Designing an Antibody Fv Against Death-on-Curing Protein

An exposed aspartate stood out at this site on the death-on-curing protein from Pseudomonadota, a negative charge between the N-terminal loop and a largely nonpolar helical patch. All structures and outcomes here came from computational prediction and may not reflect real binding.

Target: MPRDYLTVADVLGMHIVLMQRYGGAGGVRDPGALEAALFRPQTGYYADIIAEAAALLESLAINHPFVDGNKRIAFAAADVFLRINGWCLKRPSMVIHKEMLQLFETGTFDIAHIEPWLREFAMTQE

Starting Fv: VH: QVQLQESGPGLVKPSQTLSLTCTVSAYSISSIYRWNWIRQHPGKGLEWIGYIFLVGYTNYNPSLKSRVTISRDTSKNQFSLKLSSVTAADTAVYYCARGGRRRWFDSWGQGTTLTVSS VL: DIQMTQSPSSLSASVGDRVTITCRASQNINNYLAWYQQKPGKVPKPLIYSASSLYSGVPSRFSGSGSGTDFTLTISSLQPEDVATYFCHQGYGGTSTFGAGTKLELK

A model of the two together, with the target as the first chain:
């Protein structure tokens, strides 16, 4: 099955809903950073879908393509990307959020730490 | 096998809001599939209107975006289209469709004709 | 917006003929192209997804080819039940657009 990647239009629609639901300013700060983050998983560099999801998560959170809500959209995009490709994150969202914040606080929010972290609870849907 | 069925008024006056509902059977609208509205104008081609999926994420055709709202009622397994400020140009057969991977439309409703007439 | 230019707009062919319908995208859409068949008075039905993969139950006389911007639907040996309008569709970029359609009739 060919991989189904998120597009700029998908992520823009998601970001609107997330800002309405959780608050925060709408709008794109850096369109090129958004495009780059969404292309990165598609380069063929990453070994599997979990590595691709980690790259997506890192890039959206670090590149700051939006005015607001970059961490929230980064997680939502990685989660949706996995789900539309037949994977799911088997861990409560509040726990994942707390763990994600710990990666930021400890200066380890990078693909080398994100990828093995996602592998702990990413599973195929059957 | 998933089934989709459109329902709506058939006739709408200019400047009013068109409102259609799609009832989905045998499959949850909260699943990974995108739930689409597509229309076919008389003697013309198909035009994608938009979708809703997962927790309520939406995406719309840019040419219609200012007039379109797609929403859902998960308790009834239904999703709906509202198109405001209609004109005769909005007269069409309206389909709901399930979007699979790469957004191909693998299941279609039977369509409902919507006429905008004074 | 990604424009899909489909040709021809109509054609007539005889049973047994090889039929070719083309679709051109205004930008690279990789293989995010599908083909649909709409028989008179009926709803569209999927034929081909991902440019070349046959949908379940579609006869093997149908084939799709191409990638990038230029795509082709081929019917290797036309049958009477293939009378329909054929639409291409791109799903790239998060929006969907359709070709204007090709009306296929028997000669």
């Amino acid at each position: 099955m060919p991989r189904d990647y998120l597009t700029v239009a998908d992520v823009l629609g998601m970001h609107i809903v997330l800002m309405q639901r959780y608050g925060g300013a709408g709008g794109v700060r850096d369109p090129g950073a958004l495009e780059a983050a969404l292309f990165r998983p598609q380069t063929g560099y990453y070994a599997d879908i979990i590595a691709e999801a980690a790259a997506l998560l890192e890039s959206l959170a670090i590149n700051h393509p939006f005015v607001d809500g970059n961490k929230r959209i980064a997680f939502a995009a990685a989660d949706v990307f996995l789900r539309i490709n037949g994977w799911c994150l088997k861990r409560p969202s509040m726990v994942i959020h707390k763990e994600m914040l710990q990666l930021f606080e400890t200066g380890t929010f990078d693909i080398a730490h994100i990828e093995p972290w996602l592998r702990e609870f990413a599973m195929t849907q059957e | 096998q998933v089934q989709l069925q459109e329902s709506g008024p058939g006739l709408v006056k200019p400047s009013q809001t068109l409102s259609l509902t799609c009832t989905v059977s045998a499959y949850s609208i909260s699943s990974i599939y995108r739930w689409n509205w597509i229309r076919q104008h008389p003697g013309k081609g198909l035009e994608w209107i938009g979708y809703i999926f997962l927790v309520g994420y939406t995406n719309y055709n840019p040419s219609l975006k200012s007039r379109v709202t797609i929403s859902r009622d998960t308790s009834k397994n239904q999703f709906s289209l509202k198109l405001s400020s209609v004109t005769a140009a909005d007269t069409a057969v309206y389909y709901c469709a399930r979007g699979g991977r790469r957004r191909w439309f693998d299941s279609w409703g039977q369509g409902t004709t919507l006429t905008v007439s004074s | 917006d990604i424009q899909m230019t489909q040709s021809p707009s109509s054609l007539s062919a005889s049973v047994g003929d090889r039929v070719t319908i083309t679709c051109r995208a205004s930008q690279n859409i990789n293989n995010y192209l599908a083909w649909y068949q709409q028989k008179p008075g009926k709803v569209p039905k999927p034929l081909i997804y991902s440019a070349s993969s046959l949908y379940s139950g579609v006869p093997s006389r149908f084939s799709g080819s191409g990638s990038g911007t230029d795509f082709t639907l081929t019917i290797s040996s036309l049958q009477p039940e293939d009378v329909a309008t054929y639409f291409c569709h791109q799903g790239y970029g998060g929006t969907s657009t359709f070709g204007a359609g090709t009306k296929l009739e028997l000669k």

HC and LC mark the binder's heavy and light chains, each numbered sequentially rather than by an antibody scheme; residues without either label belong to the target. Each variant was made from the parent, the best design up to that point.

Initially, that aspartate, Asp10, formed a hydrogen bond with HC Tyr51 and salt bridges with HC Arg34 and HC Arg103, both of which also paired with Asp4. CDR-H2 covered the helices around Val80, while CDR-H3 lay along the N-terminal loop.

(1) In simulations, the HC L54I + LC Y32K variant bound far less favorably than the parent. HC Leu54 had rested against Val80, while LC Tyr32 only grazed Arg3 and Tyr5. Isoleucine branches closer to the backbone, and lysine could bring positive charge near Arg3. Either might have interfered, but no reliable pose emerged to show which.

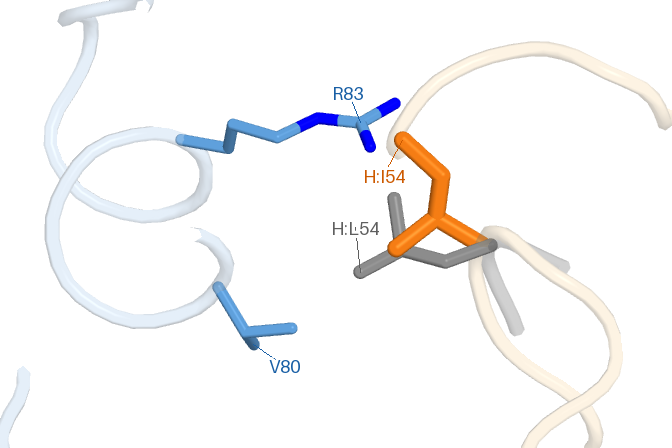
HC L54I near Val80 and Arg83, overlaid on the parent's pose, with the old side chain gray, the new one orange and target residues blue. Each close-up shows one of several predicted models, with close polar atoms joined by dashes; the discussion ignores those that don't recur across predictions.

(2) As a result of HC I32L, predicted affinity fell sharply. HC Ile32, in CDR-H1, had leaned on Arg83, and the variant could not be placed with confidence. Since leucine is equally large and nonpolar, side-chain shape probably mattered here.

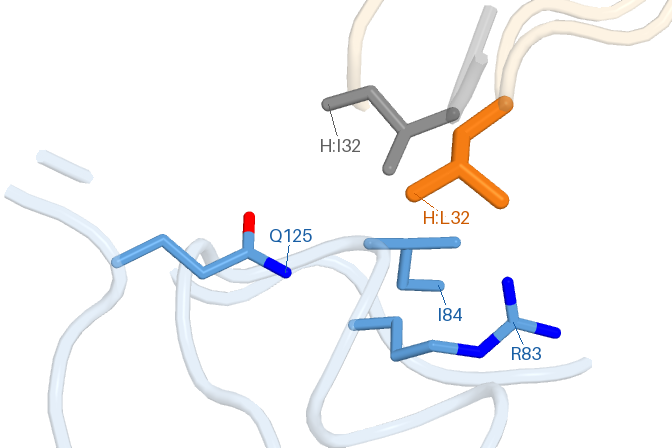
HC I32L with Arg83, Ile84 and Gln125.

(3) Against the parent, HC L54N + HC T58K likely lost on binding by a wide margin. Asparagine put a polar amide where leucine had met Val80, and lysine replaced a threonine that merely brushed Gly13. Weaker nonpolar packing was a plausible cause, but the pose was uncertain and the lysine could have contributed.

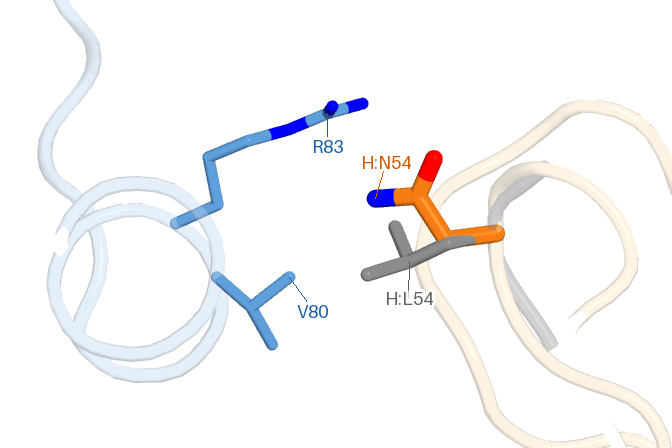
HC L54N near Val80 and Arg83, overlaid on the parent's pose.

(4) Following HC L54N + HC R102H, the modelled complex showed severely impaired binding. Besides removing the leucine again, this shortened HC Arg102, which had lain against Pro2 and hydrogen-bonded to the Arg3 backbone. No dependable pose remained, and the two effects could not be separated.

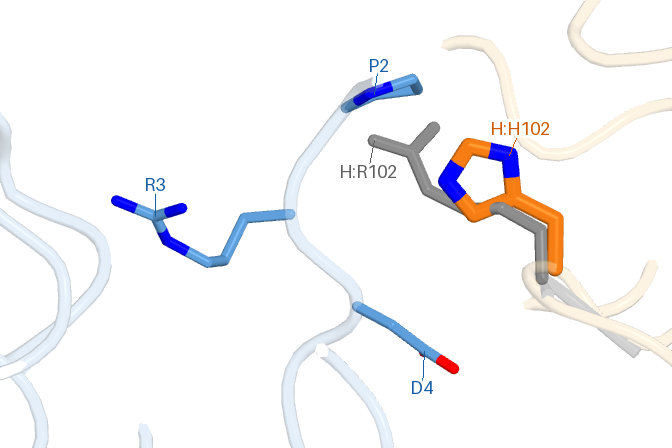
HC R102H beside Pro2, Arg3 and Asp4, overlaid on the parent's pose.

(5) In simulations, HC L54I + HC N59P bound much less favorably than the parent. The replaced residues had contacted Val80 and Ala9, respectively, and proline may have distorted the CDR-H2 backbone. The binding mode was unresolved. Every variant replacing HC Leu54 had fared badly, although each carried a second change.

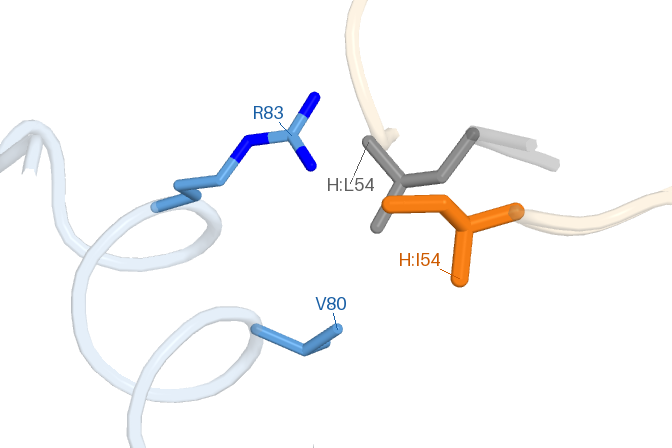
HC L54I with Val80 and Arg83.

(6) With HC G56I + LC S50D, much of the predicted affinity was lost. HC Gly56 had only skimmed Val17, and LC Ser50 had skimmed Pro2. The model found no convincing arrangement. Glycine may have allowed a turn that isoleucine could not, or the new charge may have been unwelcome.

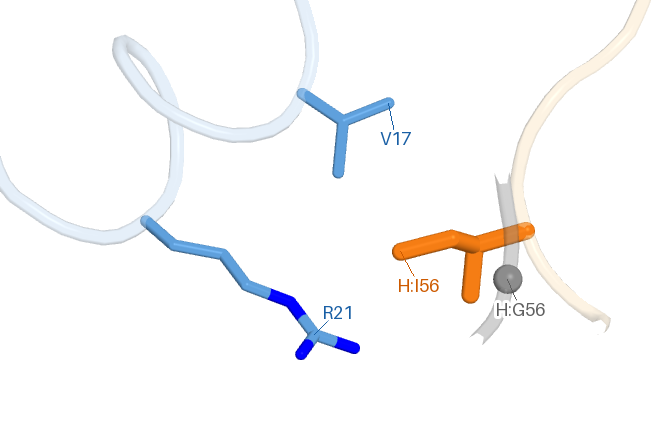
HC G56I near Val17 and Arg21.

(7) Against the parent, LC Y32P likely tied on binding, and it was not kept. The tyrosine's faint contact with Arg3 and Tyr5 gave way to a proline with no lasting contact. This CDR-L1 ring apparently contributed little.

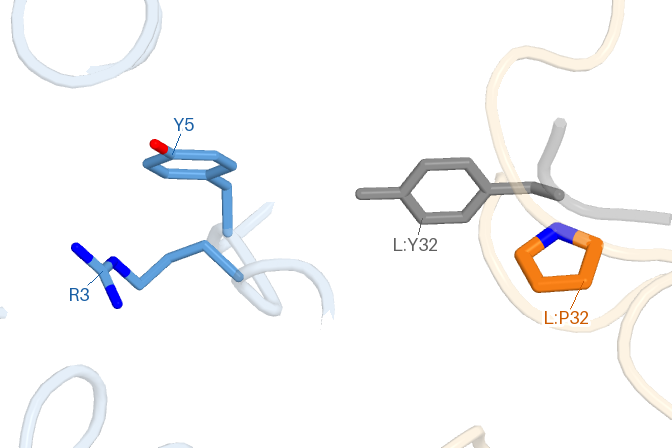
LC Y32P with Arg3 and Tyr5.

(8) Following HC R102S + LC S50M, modelled binding was impaired. Serine was probably too short to cover Pro2 and reach the Arg3 backbone as arginine had, while methionine added bulk near Pro2. With the pose in doubt, neither explanation could be confirmed.

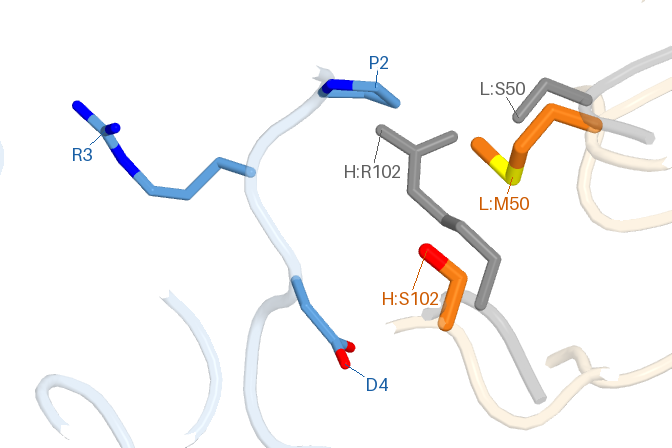
HC R102S and LC S50M around Pro2, Arg3 and Asp4.

(9) In simulations, HC R34K + HC N59W bound about as favorably as the parent, which was retained. Lysine kept the salt bridge to Asp10 but not to Asp4. Tryptophan extended the Ala9 contact to Leu12 and Gly13. Elsewhere, HC Ile32 reached Ile84, and HC Arg103 gained contacts with Thr7 and the Tyr5 backbone. Broader contact alone did not improve the prediction.

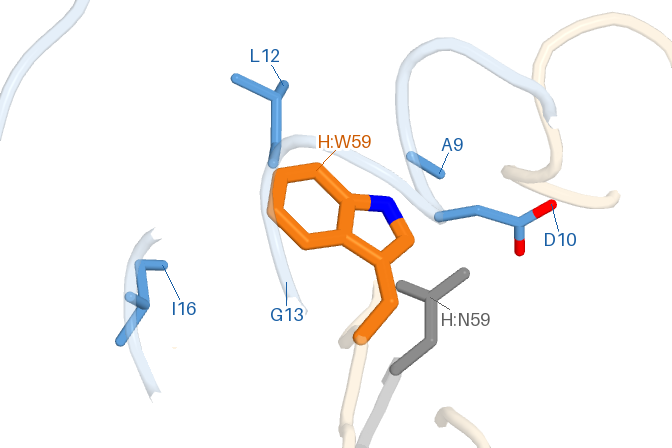
HC N59W with Ala9, Asp10, Leu12, Gly13 and Ile16.

(10) As a result of HC F53D + HC Y57I, expected affinity dropped steeply. Both rings had covered Val80, and the tyrosine also spanned Met14 and Val17. No trustworthy pose was obtained, but a carboxylate and a smaller, branched side chain seemed poor replacements on this nonpolar surface.

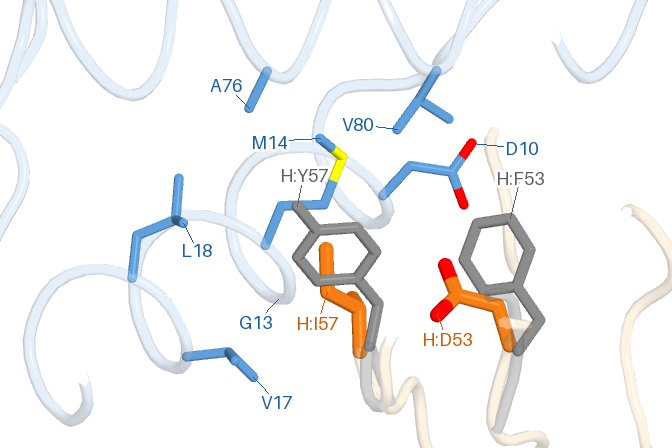
HC F53D and HC Y57I near Met14, Val17 and Val80, overlaid on the parent's pose.

(11) Against the parent, HC R102L + LC Y55H likely won on binding, and it became the new parent. Leucine gave up arginine's hydrogen bond to Arg3 but nestled against Met1, Pro2 and Asp4, its backbone hydrogen-bonding to Asp4. HC Arg103 gained a bond to the Tyr5 backbone, while HC Arg34 lost its bridge to Asp4. Neither residue at LC 55 contacted the target steadily, so nonpolar packing by leucine was the likelier explanation, though it was not tested alone.

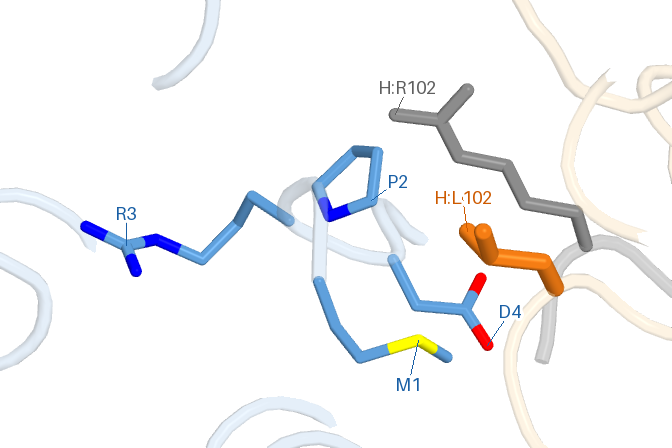
HC R102L with Met1, Pro2, Arg3 and Asp4.

(12) Following LC S50P + LC G94S, the modelled complex showed weaker binding. Two glancing contacts became firmer, with proline against Pro2 and serine against Ala9, and HC Arg34 regained its bridge to Asp4. These contacts did not explain the decline.

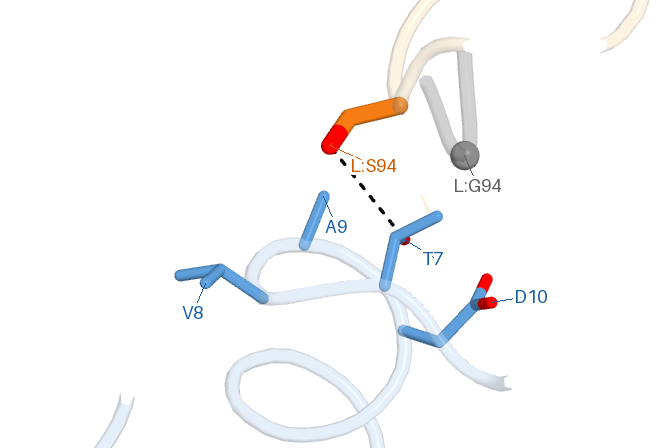
LC G94S with Thr7, Val8, Ala9 and Asp10.

(13) In simulations, HC R103H bound far less favorably than the parent. The arginine had bridged Asp4 and Asp10 and hydrogen-bonded to the Tyr5 backbone. Histidine, shorter and mostly neutral, probably could not maintain that network, and the variant had no well-defined pose.

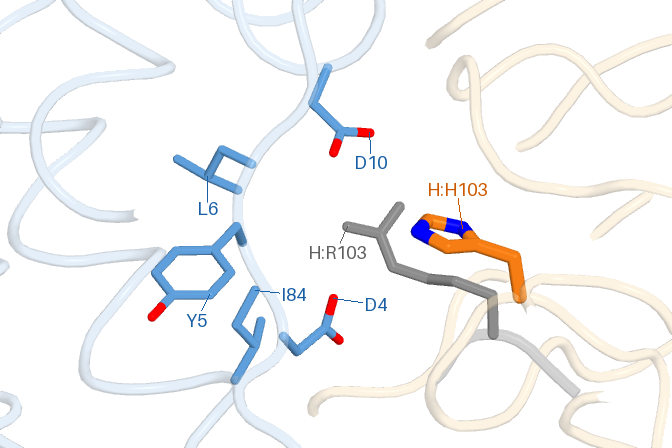
HC R103H with Asp4, Tyr5, Asp10 and Ile84.

(14) As a result of HC R34K + LC G93D, predicted affinity rose, and both changes were carried forward. HC Arg34 by now only grazed Asp4, Asp10 and Ile84, whereas lysine formed a salt bridge with Asp10. The LC aspartate, like the glycine before it, hardly met Thr7 and Ala9. HC Ile32 and HC Arg101 gained contacts with Ile84, while HC Leu102 let go of Asp4 and HC Arg103 lost its Asp10 bridge. Lysine may have suited Asp10 better, but it had also appeared in the tie of variant 9, so its benefit remained unproven.

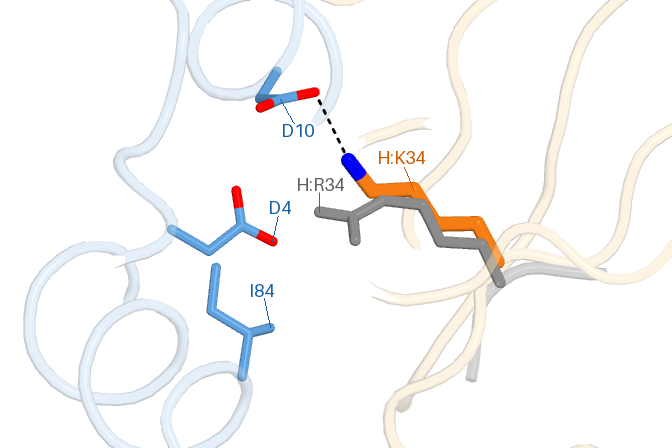
HC R34K with Asp4, Asp10 and Ile84.

(15) Against the parent, HC V55N likely won on binding, and it was kept. Asparagine preserved valine's backbone hydrogen bond to Arg21 and added a hydrogen bond to Arg83, something valine's side chain cannot do. HC Leu54 shifted its contact from Val80 to Arg83, HC Ile32 left Arg83, and HC Arg101 lost its bond to the Ile84 backbone. This single change suggested that a polar acceptor suited the arginine-lined edge of the patch.

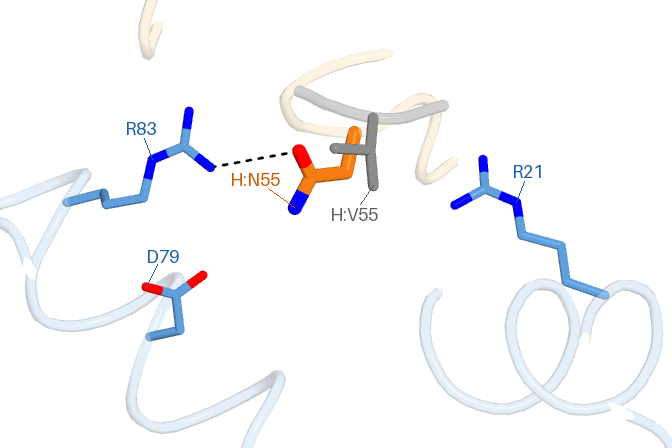
HC V55N with Arg21, Asp79 and Arg83.

Variant 15 was the best design overall, combining HC R34K + HC V55N + HC R102L + LC Y55H + LC G93D. Its interface was modelled with confidence, and its predicted binding was far better than that of the starting design.

Final Fv: VH: QVQLQESGPGLVKPSQTLSLTCTVSAYSISSIYKWNWIRQHPGKGLEWIGYIFLNGYTNYNPSLKSRVTISRDTSKNQFSLKLSSVTAADTAVYYCARGGRLRWFDSWGQGTTLTVSS VL: DIQMTQSPSSLSASVGDRVTITCRASQNINNYLAWYQQKPGKVPKPLIYSASSLHSGVPSRFSGSGSGTDFTLTISSLQPEDVATYFCHQGYDGTSTFGAGTKLELK

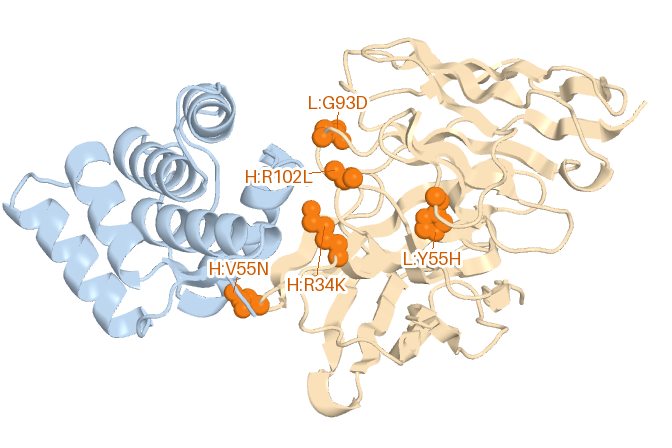
The final complex, with the target pale blue, the binder pale orange and side chains that differ from the start as orange spheres.

The predictions favored an interface carried by the heavy chain. On the helices, they favored aromatic rings at HC 53 and HC 57 over Val80 and its neighbors, isoleucine at HC 32 against Ile84, and leucine at HC 54 beside asparagine at HC 55, both meeting Arg83. Asp10 was served by lysine at HC 34 and the hydroxyl of HC Tyr51, with HC Asn59 on neighboring Ala9. Along the N-terminal loop, the preferred arrangement was leucine at HC 102 on Pro2, flanked by arginines at HC 101 and HC 103 that bonded to the target's backbone.

The clearest changes to avoid were leucine at HC 32 and histidine at HC 103, each predicted to be very costly alone. Paired changes also argued, less directly, against replacing HC Leu54, HC Gly56 or the CDR-H2 rings, and against judging a design by added contacts alone.